# Tuning an antibody against a Streptomyces condensation domain-containing protein

The target was a condensation domain-containing protein from Streptomyces, possibly just one domain of it. Its site spanned a helix, strands and loops, where hydrophobic side chains lay among several arginines and a few acidic residues.

Target sequence: MDGLDQLARHDVVHAALGMHPDGITGLSSSLFSLAIRPAEPSRLHLTVAREALAAARSPLWKSSTRRIVDLPSELPCYLVAGTISVPGIEQPLFQAKVTTAHADGLHFLVLDLTSAALQYLDSYTEIIEAITHTISFSDPEPKPAPPGPPATSRILEVLQ

Starting antibody Fv: VH: QVQLVQSGAEVKKPGASVKVSCKASGYTFTSGAIHWVRQAPGQGLEWMGWISRYGSSTNYTQMFQGRVTMTRDTSISTAYMEVSRLRSDDTAVYYCARRSSDEEDFFGFLVWGKGTTVTVSS VL: QSALTQPPSASGSPGQSVTISCTGTSSDVEDLGFVSWYQQHPGKAPKLMIYEDDERPSGVPDRFSGSKSGNTASLTVSGLQAEDEADYYCSSLAGFYTQVFGGGTKLTVL

Here is the predicted structure of the unmutated complex.
């Protein structure tokens, strides 16, 4: 299956793959994605809340925490983070998802950071929050996913 | 443990203003939005509005636009709600409320003040 | 106010079950968003009984249960006890921080 085709089918406008040192296995991978989806302007905040709760209630979670992220813009922003079990993958994965309103009042954003590097769980949560703050300040031009080794983190380096 | 402590009962005449305080206490308290809900005698709960964590943003129901002001002093963990141009139908118990910070329940008001009775009589 | 409709009263005998409904209108709320339920005894602040449609806070007995189907939420109180006599309010999300309350239901234990 082509990972780029799946990302495109979910309105993903940015994706990045990171490879990092993992003190247990020696090397791990992470995937960051940003999706931008339309919403009815009069229902934008309700739509964000509904999407966030749907993400929080996914049956894939083995454990998760939920948090409202307090943005300077005061736009709605929800974080769900924890470990997931994906059918067909024996190793549990870390996932952090942010659902937030776009400042344009017409779209909502979904940020996803998924990683096999469980030892970096707190660091990844901080990274996705920082990206979220940057997007909210800088209008809708999202930043790339957090790096592992910077020289090897390219979306075009994902297998074709 | 977070508690919300409200100021005492007030008696006002029509046309006056009232300012109710709501102080958060508890050393594990993390800042969050404060919501205000009122209840007229024998009637139901009515959401009035909220003030954001640092007080930079407020949202009021249309019925209170131009008559209500919500403010916050983070240095003493206190929120305020002021209603101006009081009418007799503003007689009510005024509650402050917030969400729990543990488990971060998205949409329930777990913590309530005990309420402040405001009586507007001519 | 009236975006959520509750029956003004409900009653049951001790040990029975009572269900209180909460219905949104299509003109004000297209779907109910994350319903919560509050119990209020006279002279007391409201107490959260159900949040996120069907979750109970710690310390709330499991005889209180919530459900939602379409534009109608329900609170069911099973094994009715005298202390359950109170007013019950539903609330729904109308925006990120915006809430609406139902008109309330007075539950009487016969």
């Amino acid at each position: 299956m082509d990972g780029l085709d799946q990302l495109a089918r979910h309105d993903v406008v940015h994706a990045a793959l990171g490879m990092h040192p993992d003190g247990i296995t020696g090397l791990s991978s992470s995937l960051f994605s940003l999706a931008i989806r339309p919403a009815e302007p009069s229902r934008l905040h309700l739509t964000v809340a509904r999407e966030a709760l749907a993400a929080a209630r996914s049956p894939l979670w083995k454990s998760s925490t939920r948090r409202i992220v307090d943005l300077p813009s005061e736009l709605p922003c929800y974080l769900v983070a924890g470990t997931i079990s994906v059918p067909g993958i024996e190793q549990p994965l870390f996932q952090a998802k942010v659902t937030t309103a776009h400042a344009d009042g017409l779209h909502f954003l979904v940020l996803d950071l998924t990683s096999a590097a469980l030892q970096y769980l707190d660091s990844y949560t901080e990274i996705i929050e920082a990206i979220t703050h940057t997007i909210s300040f800088s209008d809708p031009e999202p930043k790339p996913a957090p790096p592992g080794p910077p020289a090897t983190s390219r979306i075009l380096e994902v297998l074709q | 443990q977070v508690q919300l402590v409200q100021s005492g009962a007030e008696v006002k005449k029509p046309g006056a203003s009232v300012k109710v305080s709501c102080k958060a206490s508890g050393y594990t308290f993390t800042s969050g939005a404060i919501h205000w809900v009122r209840q007229a005698p024998g009637q139901g709960l009515e959401w009035m509005g909220w003030i954001s964590r640092y007080g930079s943003s407020t949202n009021y129901t249309q019925m209170f636009q131009g008559r209500v002001t919500m403010t916050r002093d983070t240095s003493i963990s206190t929120a305020y709600m002021e209603v101006s141009r009081l009418r007799s139908d503003d007689t009510a118990v005024y509650y402050c409320a917030r969400r729990s910070s543990d488990e971060e329940d998205f949409f329930g008001f777990l913590v309530w003040g005990k309420g402040t009775t405001v009586t507007v009589s001519s | 106010q009236s975006a959520l409709t509750q029956p003004p009263s409900a009653s049951g005998s001790p040990g029975q079950s009572v269900t209180i409904s909460c219905t949104g209108t299509s003109s004000d709320v297209e779907d109910l968003g994350f319903v919560s339920w509050y119990q209020q005894h006279p002279g007391k602040a409201p107490k959260l009984m159900i949040y996120e449609d069907d979750e109970r806070p710690s310390g709330v007995p499991d005889r209180f249960s919530g459900s939602k189907s379409g534009n109608t939420a329900s609170l069911t109180v099973s094994g009715l006890q005298a202390e359950d006599e109170a007013d019950y309010y539903c609330s729904s999300l109308a925006g990120f921080y915006t809430q609406v309350f139902g008109g309330g239901t007075k539950l009487t234990v016969l």

Numbering runs sequentially along each chain rather than following an antibody scheme. All structures and binding outcomes here were predicted by computation, and none came from an assay. Each variant was built on, and compared with, the best design so far, called the reference.

## The heavy-chain loops and the target helix

The first variant carried heavy-chain Y54N+E104N. Tyr54 in CDR-H2 had only grazed target Asp70, as had Glu104 in CDR-H3 with target Arg66. Predicted binding improved greatly, and this became the reference. Asn54 rested against Asp70 and made a backbone hydrogen bond with it, Asn104 stayed peripheral, and light-chain Glu55 gained a salt bridge to target Arg57. A compact polar residue may have suited Asp70 better than a ring, although neither mutation was tested alone.

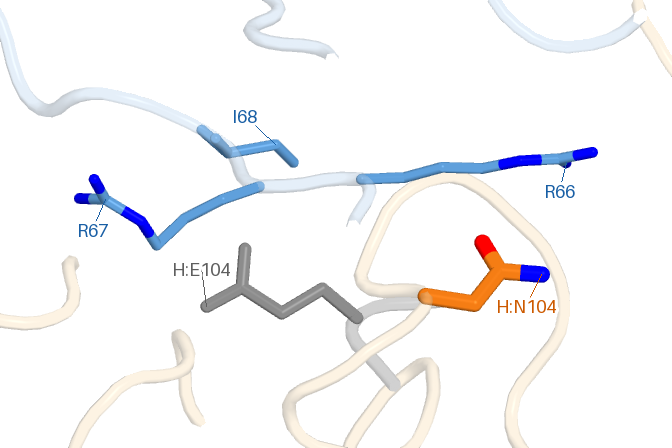
Heavy-chain E104N near target Arg66, Arg67 and Ile68, with the old side chain gray, the new one orange and target residues blue. Only one of the repeated predictions is pictured each time, with dashes for its possible hydrogen bonds; the description keeps to bonds found in a majority of the models.

Heavy-chain N54Y + light-chain F34G changed the asparagine beside target Asp70 and a CDR-L1 ring lying on target Ala49, Arg50 and Leu53. The modelled interface deteriorated sharply. The antibody could not be placed reliably, leaving no contacts to read. Glycine probably left the helix uncovered, but the restored tyrosine may also have contributed.

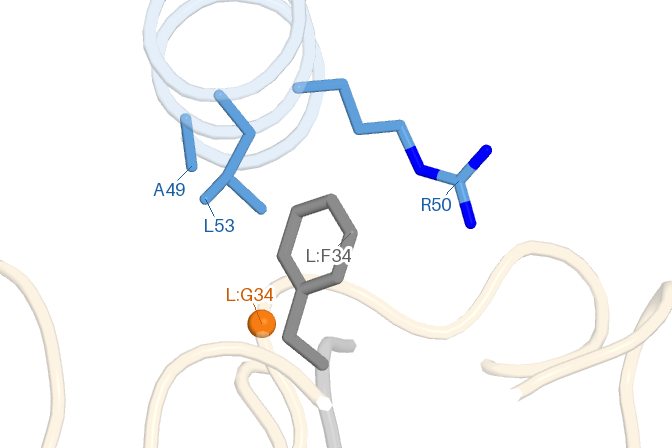
Light-chain F34G beside target Ala49, Arg50 and Leu53.

Light-chain F34Y+G95D added a hydroxyl to that same ring and replaced a CDR-L3 glycine that skimmed target His45. Predicted binding was reduced. Tyr34 kept only target Leu53, Asp95 hardly reached target His45 and Leu46, and light-chain Glu30 lost its salt bridge to target Arg43. Either new polar group may have been costly to shield from water.

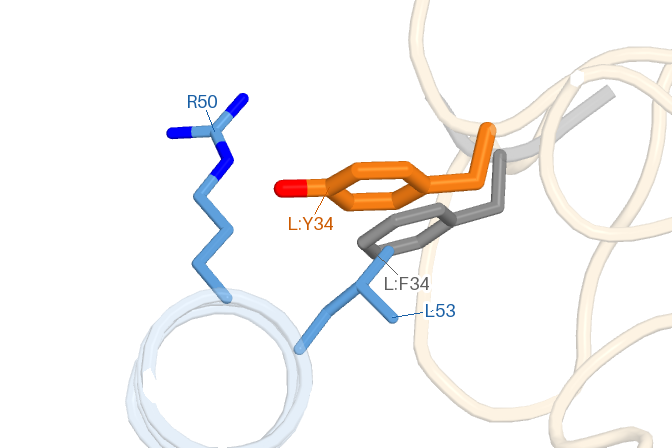
Light-chain F34Y near target Arg50 and Leu53, with the old binder overlaid on the new pose.

## The target strands and neighbouring loops

Light-chain Y97A trimmed a CDR-L3 tyrosine that nestled against target Ile68, Pro76 and Tyr78 and hydrogen-bonded to the backbone of target Cys77. The modelled interface deteriorated. Alanine held no lasting contact, suggesting that the ring's reach, its hydroxyl or both had mattered.

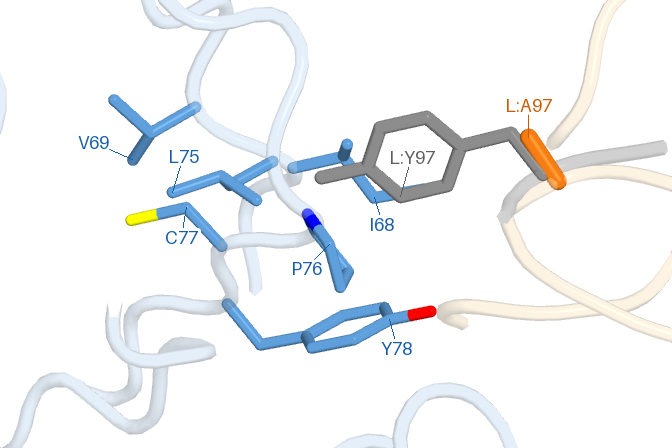
Light-chain Y97A among target Ile68, Pro76, Cys77 and Tyr78.

Next came heavy-chain S57G + light-chain G95A. Ser57 in CDR-H2 had leaned on and hydrogen-bonded to target Glu74, while Gly95 bordered target His45. This pair reduced predicted binding. Gly57 scarcely met Glu74, and Ala95 just brushed target Ser42. Losing the serine hydroxyl was a plausible cause, though its effect could not be separated from the alanine's.

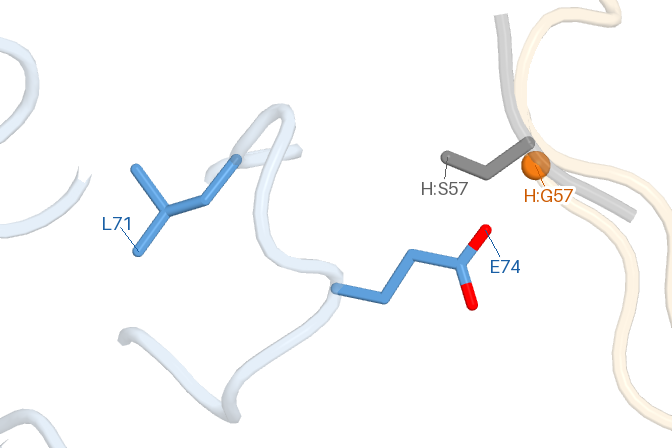
Heavy-chain S57G near target Leu71 and Glu74.

Heavy-chain F107I + light-chain G95Y altered the same glycine and a CDR-H3 ring spanning target Ala49, Leu53 and Tyr78. Predicted binding was essentially unchanged, so the reference stayed. Neither new residue made a stable contact, and light-chain Glu52 and Glu55 lost their salt bridges to target Arg57, while heavy-chain Phe106 reached target Ala56. The contacts did not explain why the losses cost so little.

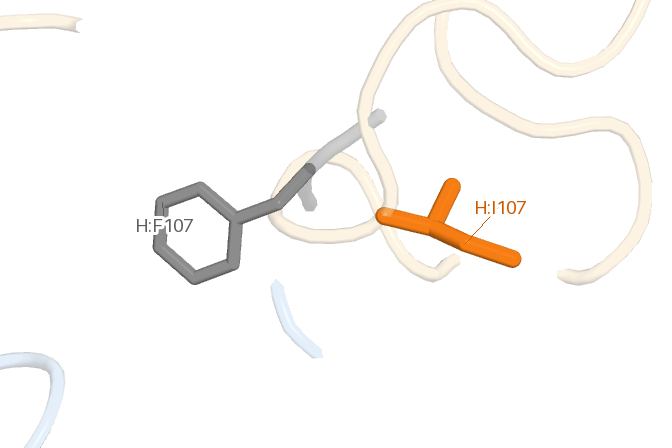
Heavy-chain F107I, with the old binder overlaid on the new pose and no target residue near enough to draw.

## Around the target arginines

Light-chain E30L+G33R fell within CDR-L1, where Glu30 paired with target Arg43 and Gly33 lightly touched target Leu46. Predicted binding was greatly reduced, and no dependable pose emerged. Removing an acid and adding a base near target Arg43 and Arg50 probably spoiled the charge match, although replacing glycine could also have strained the loop.

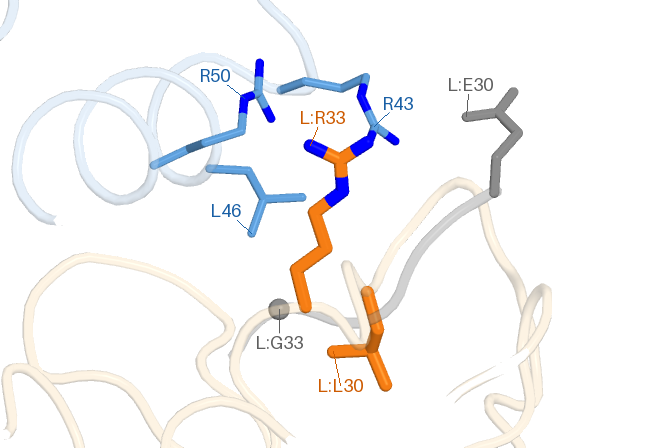
Light-chain E30L+G33R overlaid on the reference pose, near target Arg43, Leu46 and Arg50.

Heavy-chain N104Y put a large ring where asparagine had made glancing contact with target Arg66. The modelled interface deteriorated. Tyr104 formed a backbone-to-backbone hydrogen bond with Arg66 and heavy-chain Ser56 bonded to target Glu74, but heavy-chain Arg53 lost its backbone hydrogen bond to target Asp70. Accommodating the ring may have cost more than the new bonds returned.

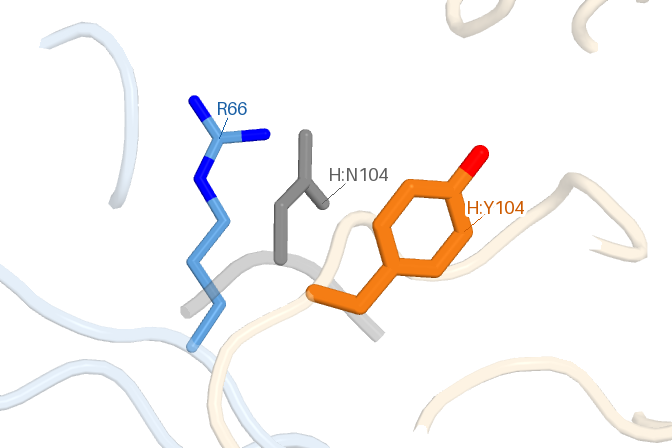
Heavy-chain N104Y beside target Arg66.

Light-chain E52S+Y97I involved separate patches. Glu52 in CDR-L2 had touched target Leu53 and formed salt bridges with target Arg57 and Arg66, while Tyr97 engaged target Ile68 and Pro76 through Tyr78. The reduction in predicted binding was large, with no trustworthy placement of the antibody. Serine lacks the charge and isoleucine lacks the ring and hydroxyl, so both patches probably suffered.

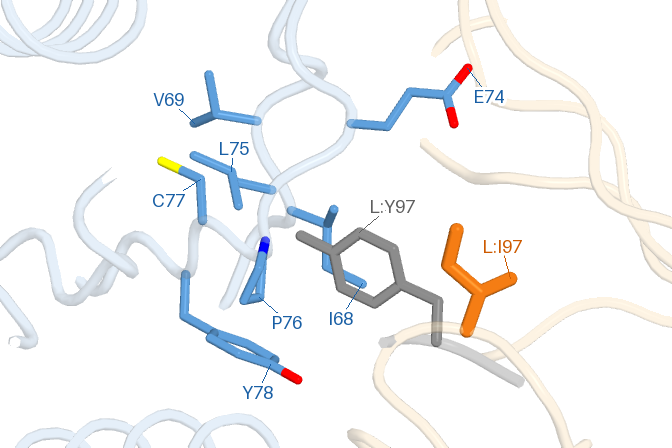
Light-chain Y97I overlaid on the reference pose, near target Ile68, Pro76, Cys77 and Tyr78.

Light-chain E55Q neutralized another CDR-L2 glutamate paired with target Arg57. Predicted binding stayed about level, and the mutation was not kept. Gln55 made only faint contact with the arginine. The salt bridge was probably dispensable because neighbouring light-chain acids could still balance that charge.

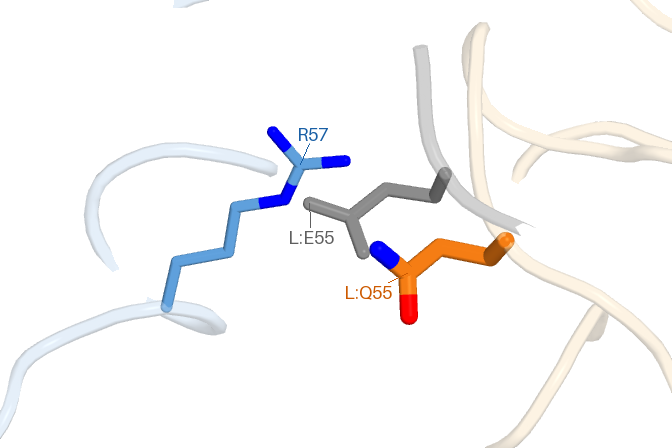
Light-chain E55Q beside target Arg57.

## CDR-H3 and CDR-L3

Heavy-chain F106L + light-chain F96H replaced two phenylalanines. Phe106 had contacted target Ala52, Arg66, Arg67, Tyr78 and Val80, and Phe96 had covered target Leu44, His45 and Pro76. There was little change in predicted binding, and the reference stood. Leu106 merely grazed Arg66, His96 lay against target Leu75 and Pro76, and light-chain Tyr97 gained a hydrogen bond to target Asp70. These new contacts may have offset the lost packing.

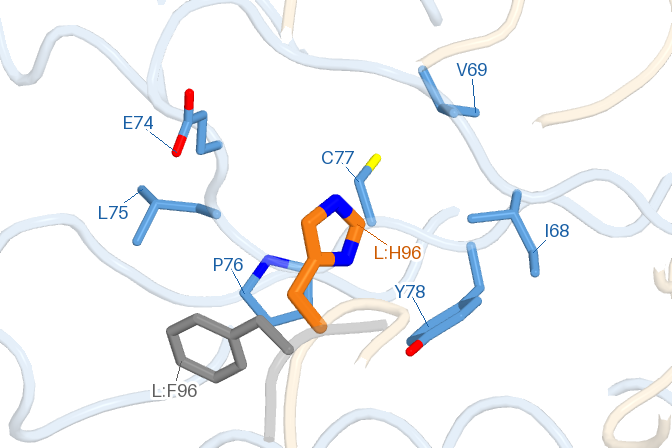
Light-chain F96H near target Leu75, Pro76 and Tyr78.

Light-chain G95R introduced a long, positive side chain where glycine had skirted target His45. Predicted binding was reduced. Arg95 pressed against His45, but the pose shifted. Heavy-chain Arg53 lost its bond to target Asp70, heavy-chain Phe107 left target Ala49, and light-chain Glu30 parted from target Arg43. The local gain apparently came at the expense of the wider fit.

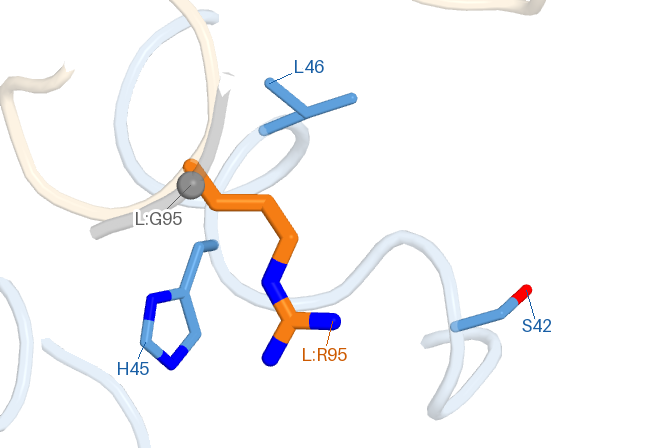
Light-chain G95R beside target Ser42, His45 and Leu46.

Heavy-chain E103D shortened a CDR-H3 acid whose backbone hydrogen-bonded to that of target Arg66. This left predicted binding roughly unchanged, and the reference was retained. The bond persisted, as might be expected of one that used no side-chain atoms, although light-chain Glu30 lost its salt bridge to target Arg43.

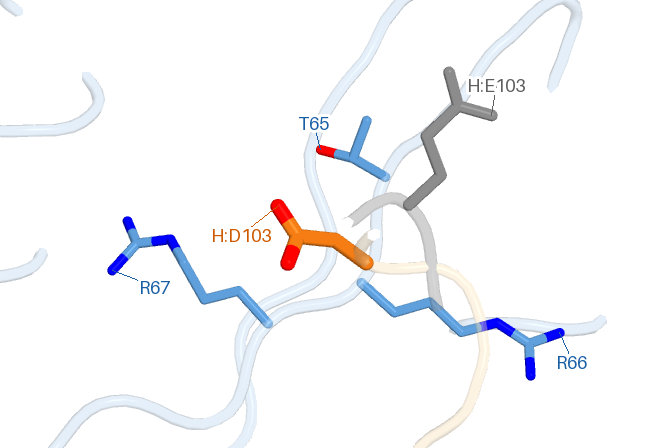
Heavy-chain E103D alongside target Thr65, Arg66 and Arg67.

## The light chain's hydrophobic contacts

Light-chain F34I exchanged the ring on target Ala49, Arg50 and Leu53 for a branched aliphatic side chain. The modelled interface improved, making this the reference. Ile34 touched the same residues, while light-chain Glu52 lost its salt bridge to target Arg57, so the contacts alone did not explain the gain. Isoleucine perhaps fitted the helix more comfortably than either aromatic residue while supplying the nonpolar surface that glycine lacked.

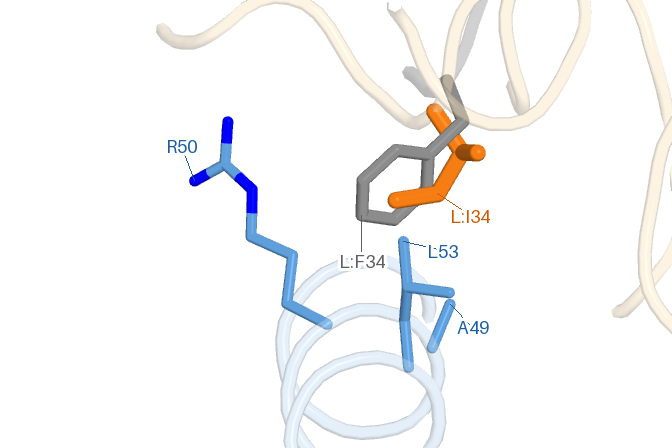
Light-chain F34I against target Ala49, Arg50 and Leu53.

Heavy-chain E103D + light-chain F96I revisited the acid beside target Arg66 and the ring over target Leu44, His45 and Pro76. Predicted binding improved, and both mutations were kept. Asp103 retained the backbone bond and now also touched target Thr65, while Ile96 kept only Pro76. Since E103D alone had been neutral, Ile96 may have helped, but that earlier variant lacked light-chain Ile34, so the credit remained uncertain.

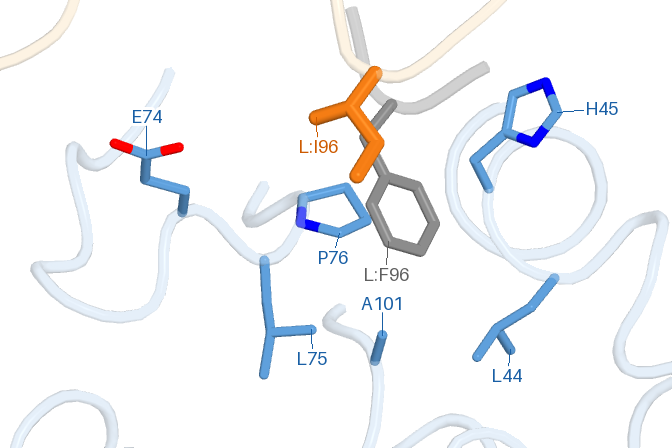
Light-chain F96I near target Leu44, His45 and Pro76.

## The whole interface

The best design combined heavy-chain Y54N+E103D+E104N with light-chain F34I+F96I. Its predicted binding was greatly improved over the start, and its interface was modelled with confidence.

Final sequence: VH: QVQLVQSGAEVKKPGASVKVSCKASGYTFTSGAIHWVRQAPGQGLEWMGWISRNGSSTNYTQMFQGRVTMTRDTSISTAYMEVSRLRSDDTAVYYCARRSSDDNDFFGFLVWGKGTTVTVSS VL: QSALTQPPSASGSPGQSVTISCTGTSSDVEDLGIVSWYQQHPGKAPKLMIYEDDERPSGVPDRFSGSKSGNTASLTVSGLQAEDEADYYCSSLAGIYTQVFGGGTKLTVL

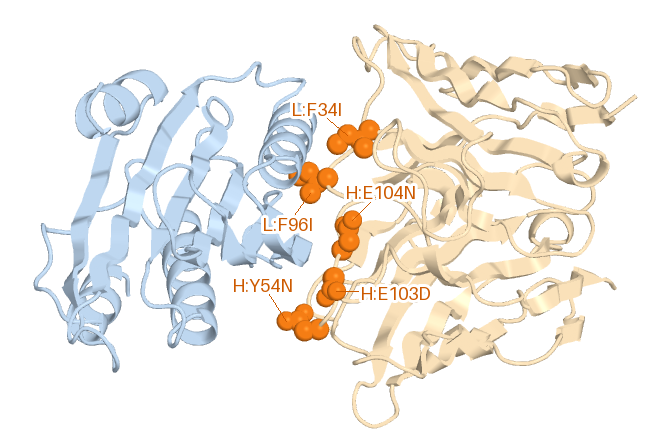
The final complex, with the target pale blue, the binder pale orange and side chains that differ from the start as orange spheres.

The predictions favored a branched hydrophobic residue at light-chain 34 against the target helix, and tyrosine at light-chain 97 to cover target Ile68, Pro76 and Tyr78 and bond to Cys77. Heavy-chain Phe106 and Phe107 bridged helix and strands, although each was replaced by an aliphatic residue in a paired variant at little predicted cost. Light-chain 96 did not need a ring.

The preferred CDR-H3 had short polar residues at 103 and 104, with its backbone hydrogen-bonded to target Arg66. Heavy-chain Asn54 and Ser57 were also favored, though only on evidence from paired mutations. Light-chain acids at 30, 52 and 54 matched target Arg43, Arg66 and Arg57 respectively, while the charge at light-chain 55 was optional.

The predictions argued against trimming light-chain Tyr97 and against placing tyrosine at heavy-chain 104 or arginine at light-chain 95. Paired variants also cautioned against glycine or tyrosine at light-chain 34, removing the acid at light-chain 52, and making CDR-L1 more positive beside the target's arginines.